User: The target is a DUF736 domain-containing protein from Nitrobacteraceae, possibly a single domain of it, and the binder is a helical minibinder of 77 residues.

Target: MIIGNFTYDKKADTYAGDITTLTFQRGEVQIRPAEKTGAAKEPDYRIVTQTPNGTVEFGAAWDRKSEAGKSFLSVQIDDPALGEPLNAALFVTENGKGATLIWSRYKKKTVSD

Starting binder: SEEELQFDVMLNIMPFLFDKYQSLSTNLFNRMLRVAERVHADNFDRVYREARSKAEAVAMMQRLVRPAVERFLRAQQ

Backbone model:
């Protein structure tokens, strides 16, 4: 399911756009490079939005490559209004100036013990 | 884990589908993606048993998903 459309600023390595589902709608979303501390599995990007009380971080992203060598972002967002963290993938469009955020249900078991 | 592989296999199919089908309307792309998700869900247990690596699991699943998606899209004309 397509849940977001972004513009990509290759020079800044920053994405700007919107995320929209039936119950979650947020404009002024930015995906920005994260500071590197050297920690294992640290995110490559932070995901923020603007609110009347300032900038709120609500997610992170990691650089990935598919088995075929295609680059994309693995995205995770979370908010108290979500029943669980939302996982999606971000793909840059063919012209290199946009990106599409795509959510897929993959049928995890509800609880792993 | 099996669950992590199930997620990773789906994540590895999506770049190919996006690259090939990103020009579709949002509604048609979403319907095509549901076909791919069904094939993935229906076949993952067998792929998990038979594949010897993540790369092989991805390749096996792609060979199942591709013709199903193509058949669906052909029916839409």
């Amino acid at each position: 399911m397509i849940i977001g459309n972004f513009t990509y600023d290759k020079k800044a390595d920053t994405y700007a756009g919107d995320i929209t589902t039936l119950t979650f709608q947020r404009g002024e979303v930015q995906i920005r490079p994260a500071e590197k501390t050297g920690a294992a599995k640290e995110p490559d990007y932070r995901i923020v939005t603007q609110t009347p009380n300032g900038t709120v971080e609500f997610g992170a992203a990691w650089d990935r490559k598919s088995e075929a060598g295609k680059s994309f972002l693995s995205v995770q967002i979370d908010d108290p209004a979500l029943g669980e963290p939302l996982n999606a993938a971000l793909f840059v469009t063919e012209n290199g100036k946009g990106a599409t955020l795509i959510w897929s249900r993959y049928k995890k078991k509800t609880v792993s013990d | 884990s099996e669950e992590e592989l199930q997620f990773d296999v789906m994540l590895n199919i999506m770049p190919f589908l996006f690259d090939k089908y990103q020009s579709l309307s949002t509604n048609l792309f979403n319907r095509m993606l549901r076909v791919a998700e069904r094939v993935h869900a229906d076949n993952f247990d067998r792929v998990y048993r038979e594949a010897r690596s993540k790369a092989e699991a991805v390749a096996m699943m792609q060979r199942l998903v591709r013709p199903a998606v193509e058949r669906f899209l052909r029916a839409q004309q």

What is the site like?

Expert: The target's strands present hydrophobic Ile2, Phe72, Phe91 and Ile102, bordered by charged Arg64 and Lys70 and by loops carrying Glu67, Glu94 and Ser104 through Lys108. All structures and binding outcomes here are computer predictions, not measurements. Each step mutates the incumbent, the best design so far.

User: What does Phe18→Met do in the binder's first helix?

Expert: Predicted affinity falls. The ring lies against the target's Phe91, Val92, Thr93, Thr100 and Ile102, whereas methionine keeps only Phe91 and Ile102. A slim, flexible chain probably cannot cover this broad patch.

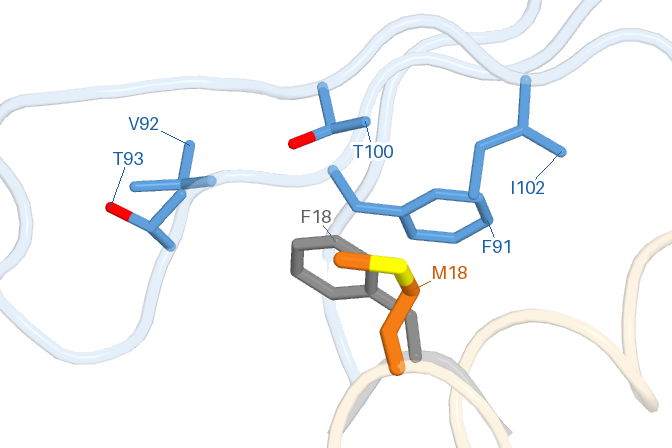
Phe18→Met beside target Phe91, Thr100 and Ile102, with the old side chain gray, the new one orange and target residues blue. In every panel, a dashed line is a polar contact in that particular model; the description keeps to bonds found in a majority of the models.

User: What about Asn12→Ser in the first helix with Asn30→Tyr in the second?

Expert: Predicted affinity falls sharply. In the incumbent, Asn12 and Asn30 hydrogen-bond to the target backbone at Glu67 and Ile2, respectively. The mutant has no reliably modelled placement, so its contacts cannot be read.

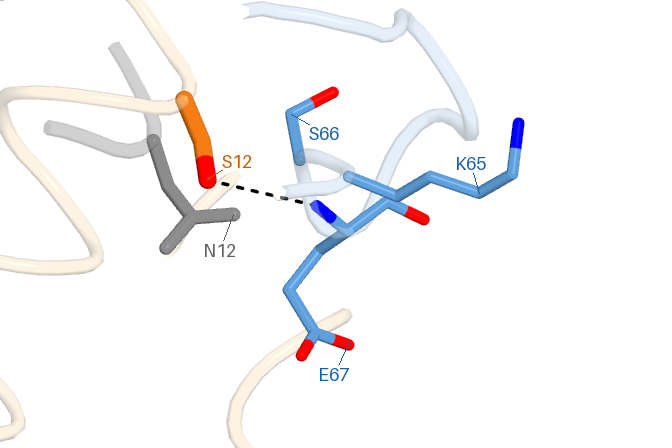
Asn12→Ser with target Lys65, Ser66 and Glu67.

User: And Leu11→Ile in the first helix, plus Gln22→Arg in the following loop?

Expert: There is a large fall in predicted affinity. Ile11 keeps the target's Phe72 and adds Ala89. Arg22 trades a hydrogen bond to the target's Glu94 backbone for a salt bridge with its side chain, while binder Phe18 loses Val92. An exposed ion pair may be a poor substitute, but neither mutation is isolated.

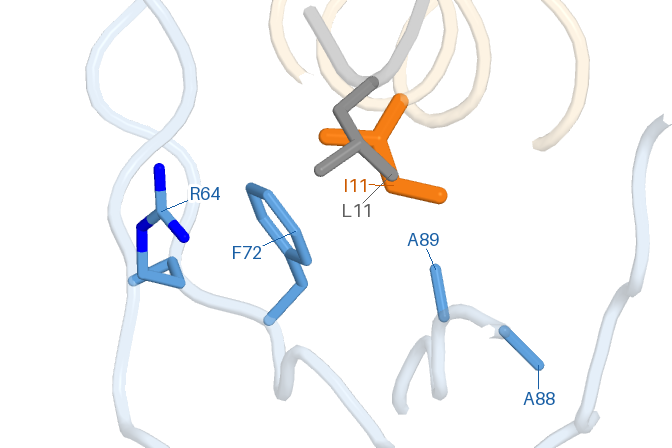
Leu11→Ile near target Phe72 and Ala89.

User: How does Asn12→Ser fare alone?

Expert: Predicted affinity falls. Asparagine rests against the target's Ser66 and Glu67 and bonds to the latter's backbone, while serine, apparently too short, only grazes Glu67. The drop is smaller than for the earlier pair, suggesting that Tyr30 adds harm there.

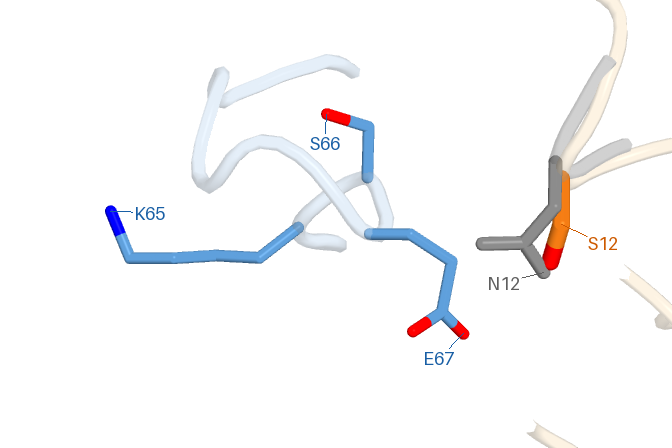
Asn12→Ser beside target Ser66 and Glu67.

User: What happens with Asn30→Gln?

Expert: Predicted affinity falls steeply. Glutamine loses the hydrogen bond to the target's Ile2 backbone and the close fit against Met1, and binder Thr26 also leaves Ile2. The amide is the same, but an extra methylene seems to put it out of position.

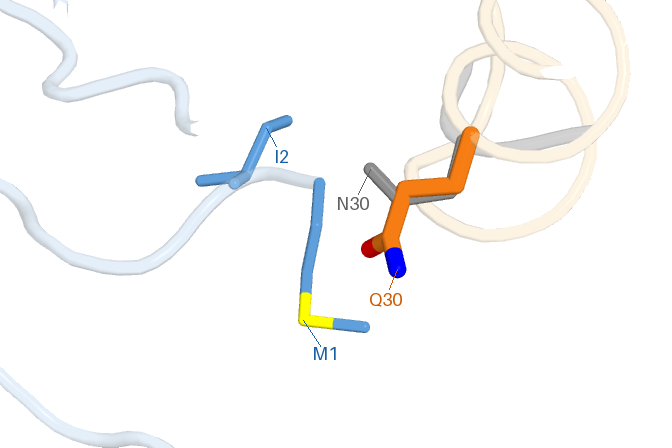
Asn30→Gln with target Met1 and Ile2.

User: What about Leu11→Ile with Glu37→Asp, in the second helix?

Expert: The pair brings a large fall in predicted affinity. Ile11 still meets the target's Phe72. Asp37 keeps a hydrogen bond to target Ser104 but loses the one to Arg105's backbone, and binder Met14 loses Ile102. Shorter reach may be responsible, and a new salt bridge from binder Glu2 to target Lys109 does not compensate.

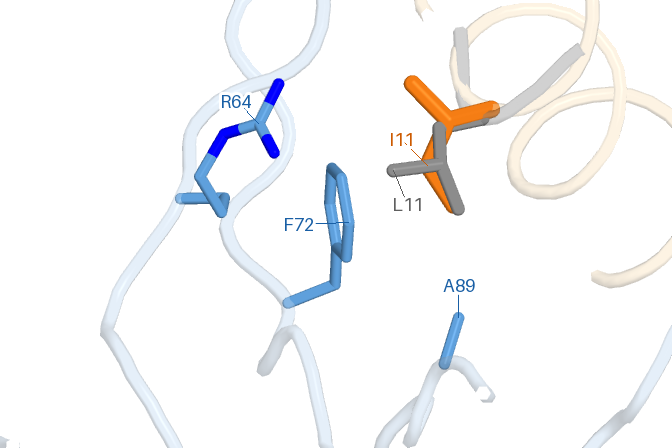
Leu11→Ile with target Arg64, Phe72 and Ala89.

User: And Phe7→His in the first helix?

Expert: Predicted affinity rises, making this the incumbent. Histidine keeps the target's Tyr106 but gives up Asn87. Binder Gln6 now leans on Tyr106, and binder Glu37 gains contact with Arg105 while losing its Ser104 hydrogen bond. A smaller, more polar ring may let the binder settle against this loop.

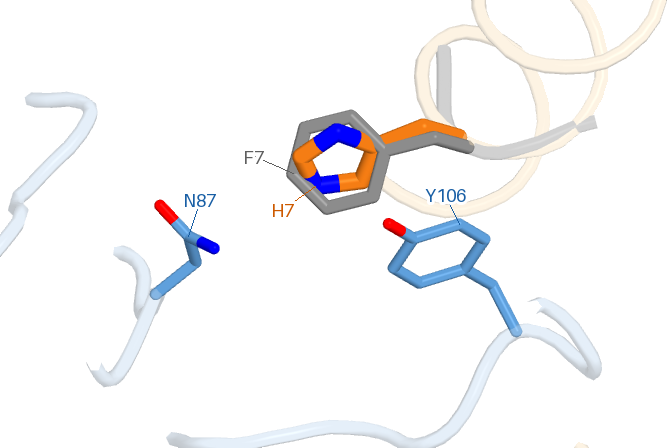
Phe7→His with target Asn87 and Tyr106.

User: What does Leu33→Phe do in the second helix?

Expert: Predicted affinity holds about level, so the incumbent stays. Leucine only brushes the target, whereas the ring reaches Ile102 and Ser104. Binder Glu37 regains its Ser104 bond but loses packing against Arg105. The added contact brings no evident benefit.

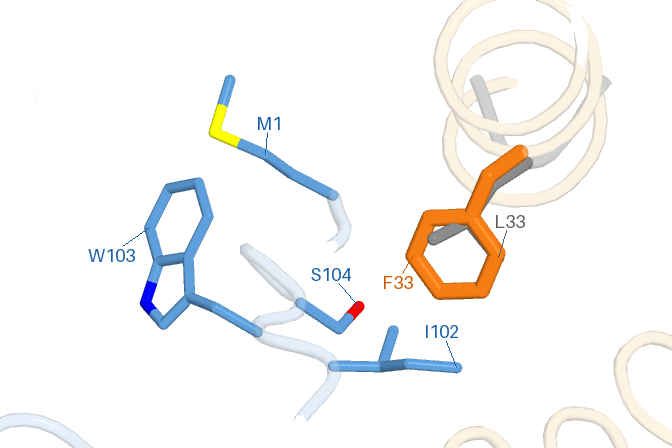
Leu33→Phe near target Ile102 and Ser104.

User: How about Met14→Tyr in the first helix with Leu33→Trp?

Expert: Predicted affinity falls a long way. Trp33 reaches the target's Ile102 and hydrogen-bonds to Ser104, but Tyr14 gives up methionine's close fit against Phe91, Ile102 and Ser104. Binder His40 also leaves Tyr106. The bulky rings may crowd the same patch, though their effects cannot be separated.

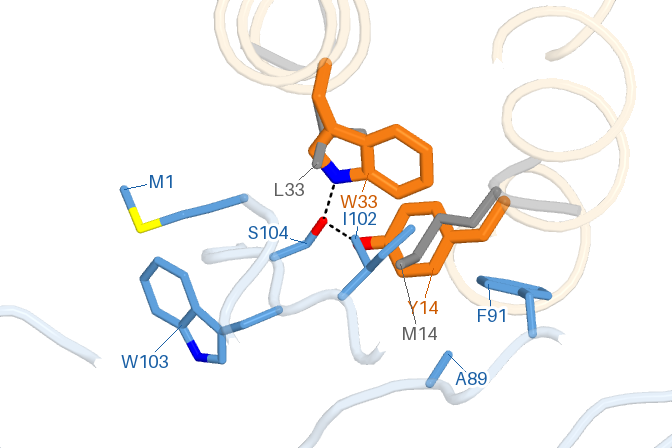
Met14→Tyr and Leu33→Trp around target Phe91, Ile102 and Ser104.

User: What comes of Gln6→Arg and Asp8→Glu, both in the first helix?

Expert: Predicted affinity rises, and both are carried forward. Arg6 loses glutamine's hydrogen bond to the target's Tyr106 backbone but stretches along Tyr106, Lys107 and Lys108, despite the nearby positive charge. Glu8 preserves the salt bridge to target Arg64. Longer reach could help at either position.

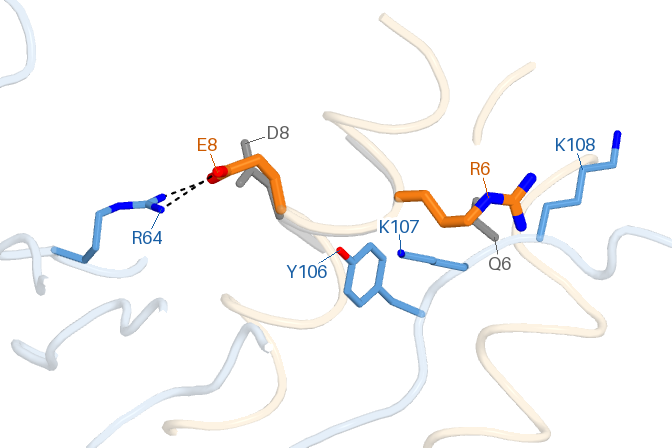
Gln6→Arg and Asp8→Glu with target Arg64, Tyr106, Lys107 and Lys108.

User: And His40→Phe in the second helix?

Expert: Predicted affinity is essentially unchanged, and His40 stays. Either ring rests on the target's Tyr106, suggesting that histidine's polarity matters little here. Binder Arg6 gains a bond to the Tyr106 backbone but loses Lys107.

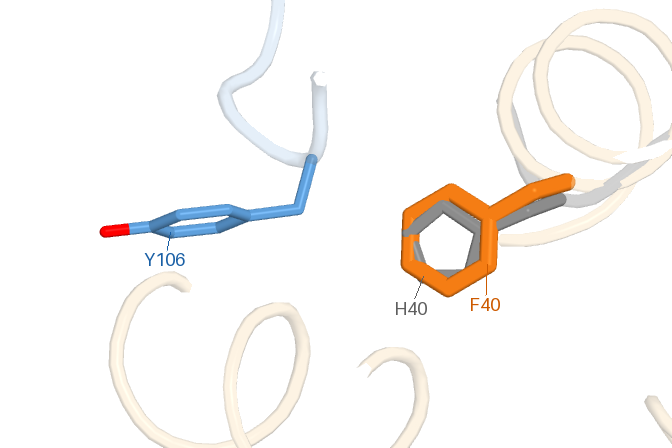
His40→Phe beside target Tyr106.

User: What about Glu3→Lys, near the binder's N-terminus, with Phe18→Leu?

Expert: Predicted affinity falls heavily. Position 3 hardly meets the target either way, though lysine brings positive charge toward its Lys108, which binder Arg6 no longer contacts. Leu18 loses the target's Val92, Thr93 and Thr100, as methionine does. The missing ring is a plausible cause, and repulsion may contribute.

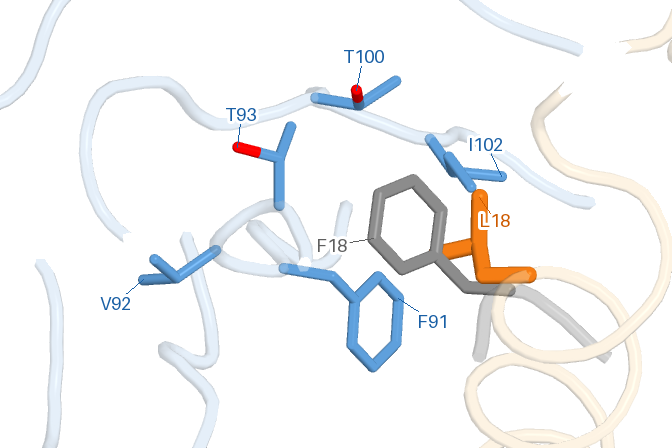
Phe18→Leu with target Phe91, Val92, Thr93, Thr100 and Ile102.

User: What happens when Pro15→Ala, in the first helix, accompanies Leu33→Phe?

Expert: Predicted affinity rises, and the pair joins the incumbent. Ala15 keeps the target's Phe91 but loses Lys70 and Phe72, while Phe33 again reaches Ile102 and Ser104. Since Leu33→Phe alone is neutral on an earlier incumbent, alanine is the likelier contributor. Its contacts do not explain the gain, but replacing proline may steady the helix.

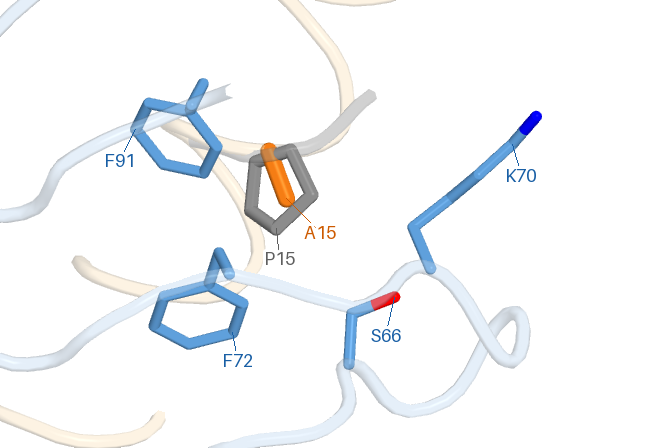
Pro15→Ala near target Lys70, Phe72 and Phe91.

User: And Phe33→Val?

Expert: Predicted affinity barely moves, so Phe33 remains. Valine loses the target's Ile102 and only skims Met1, Trp103 and Ser104. Together with the leucine comparison, this suggests that packing from position 33 is dispensable.

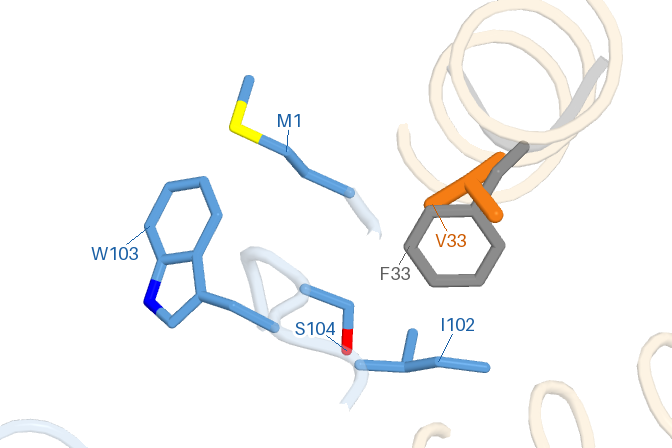
Phe33→Val with target Met1, Ile102, Trp103 and Ser104.

User: How does Met14→Leu fare?

Expert: Predicted affinity stays about the same, and Met14 is retained. Leucine keeps the target's Phe91 and Ile102 but loses Ser104, while binder Phe18 loses Val92 and Phe33 loses Ile102. An aliphatic chain on that hydrophobic pair appears sufficient.

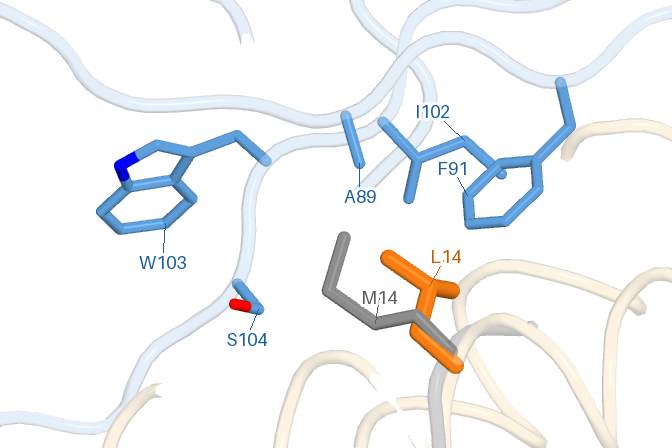
Met14→Leu near target Phe91, Ile102 and Ser104.

User: What about Leu11→Ile with Arg34→Tyr, in the second helix?

Expert: Predicted affinity is roughly level, so neither is adopted. Ile11 keeps the target's Phe72, and Tyr34 removes a positive charge near target Arg105 while scarcely touching it. Unless the effects cancel, isoleucine is tolerated, which points to Arg22 and Asp37 as the trouble in its earlier pairings.

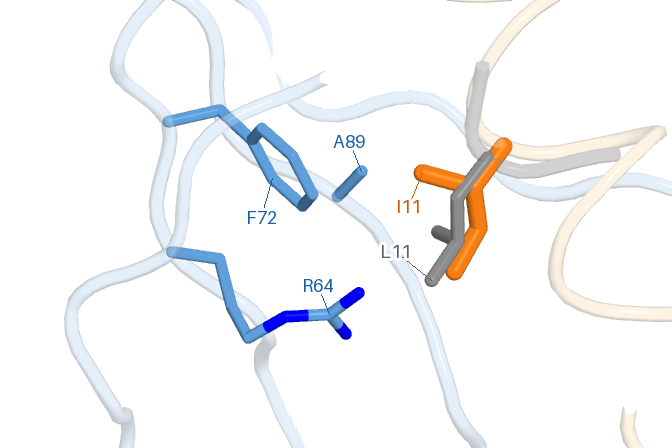
Leu11→Ile beside target Phe72 and Ala89.

User: And Phe18→Ile with Glu37→Arg?

Expert: Predicted affinity falls markedly. Ile18 loses the target's Val92 and Thr93. Arg37 forfeits glutamate's salt bridge and backbone hydrogen bond with target Arg105, and binder Arg6 loses Tyr106 and Lys107. Both reduced coverage and charge reversal beside a basic loop could contribute.

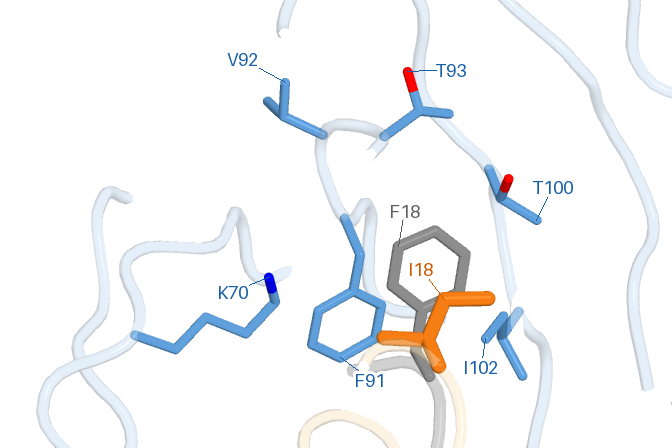
Phe18→Ile with target Phe91, Val92, Thr93, Thr100 and Ile102.

User: What does Ala55→Leu do in the third helix?

Expert: Predicted affinity shows no real change, leaving Ala55 in place. Leucine reaches the target's Glu67, which alanine only grazes, while binder Glu37 loses packing against Arg105. Hydrophobic bulk beside a charged loop residue probably offers little.

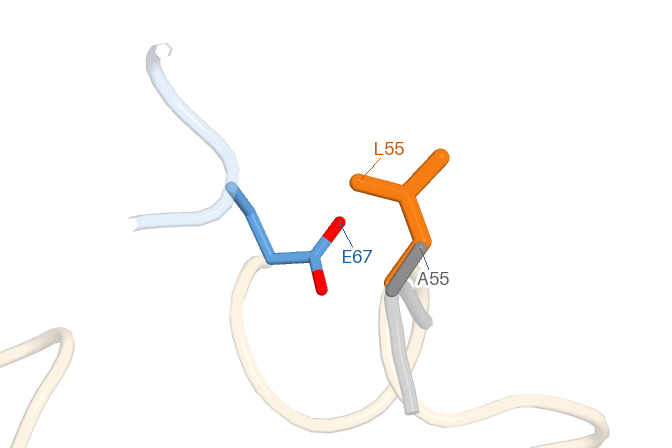
Ala55→Leu beside target Glu67.

User: How about Arg6→Leu with Asn30→Val?

Expert: Predicted affinity falls substantially. Leu6 keeps the target's Tyr106 and Lys107 but loses Lys108. Val30 touches target Ile2, but its side chain cannot hydrogen-bond to the backbone. Binder Thr26 loses Ile2, Phe18 loses Ile102, and Glu37 loses its Arg105 backbone bond. The glutamine result makes position 30 a suspect, though Leu6 may share the cost.

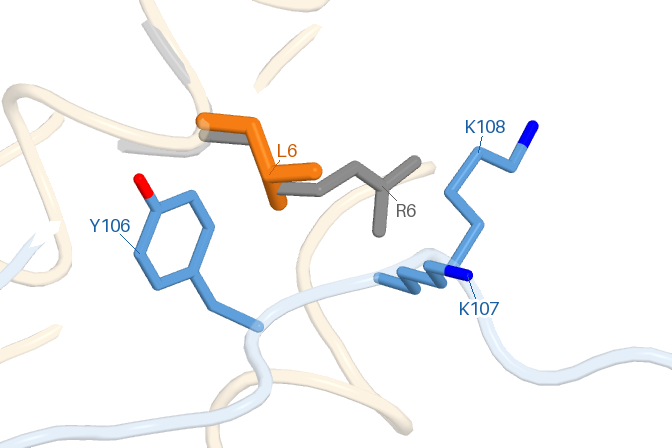
Arg6→Leu with target Tyr106, Lys107 and Lys108.

User: Which design comes out best overall?

Expert: The incumbent carrying Gln6→Arg, Phe7→His, Asp8→Glu, Pro15→Ala and Leu33→Phe. Its predicted affinity is far above the starting binder's, and its interface is confidently modelled.

Final binder: SEEELRHEVMLNIMAFLFDKYQSLSTNLFNRMFRVAERVHADNFDRVYREARSKAEAVAMMQRLVRPAVERFLRAQQ

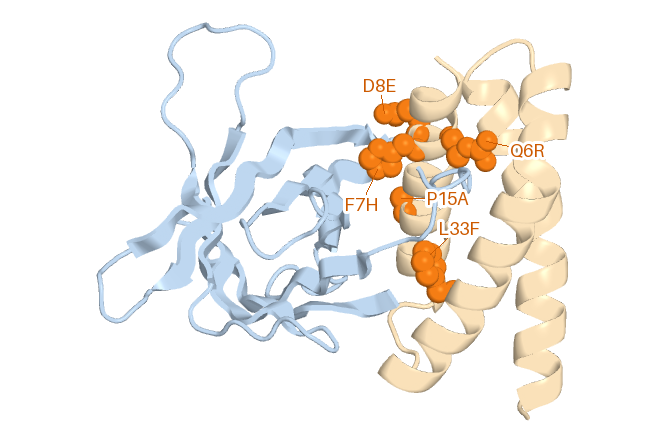
The final complex, with the target pale blue, the binder pale orange and side chains that differ from the start as orange spheres.

User: So what does this target want from a binder?

Expert: The predictions favor a hydrophobic center held by well-placed polar groups. Binder Phe18 spreads over the target's Phe91, Thr100 and Ile102, supported by methionine or leucine at 14, while leucine or probably isoleucine at 11 covers Phe72. Binder Asn12 and Asn30 bond to the target backbone at Glu67 and Ile2. From paired mutations, the predictions more tentatively favor Gln22 at the target's Glu94 and Glu37 at its Arg105.

They also favor histidine at binder position 7, beside target Tyr106, alanine at 15, and Arg6 with Glu8, which meet the basic loop and Arg64, respectively. Extra packing at binder positions 33 and 55 adds little. The changes to avoid, by these predictions, are removing the ring at 18, replacing either backbone-bonding asparagine and, less certainly, shortening Glu37, reversing its charge, or placing bulky rings at both 14 and 33.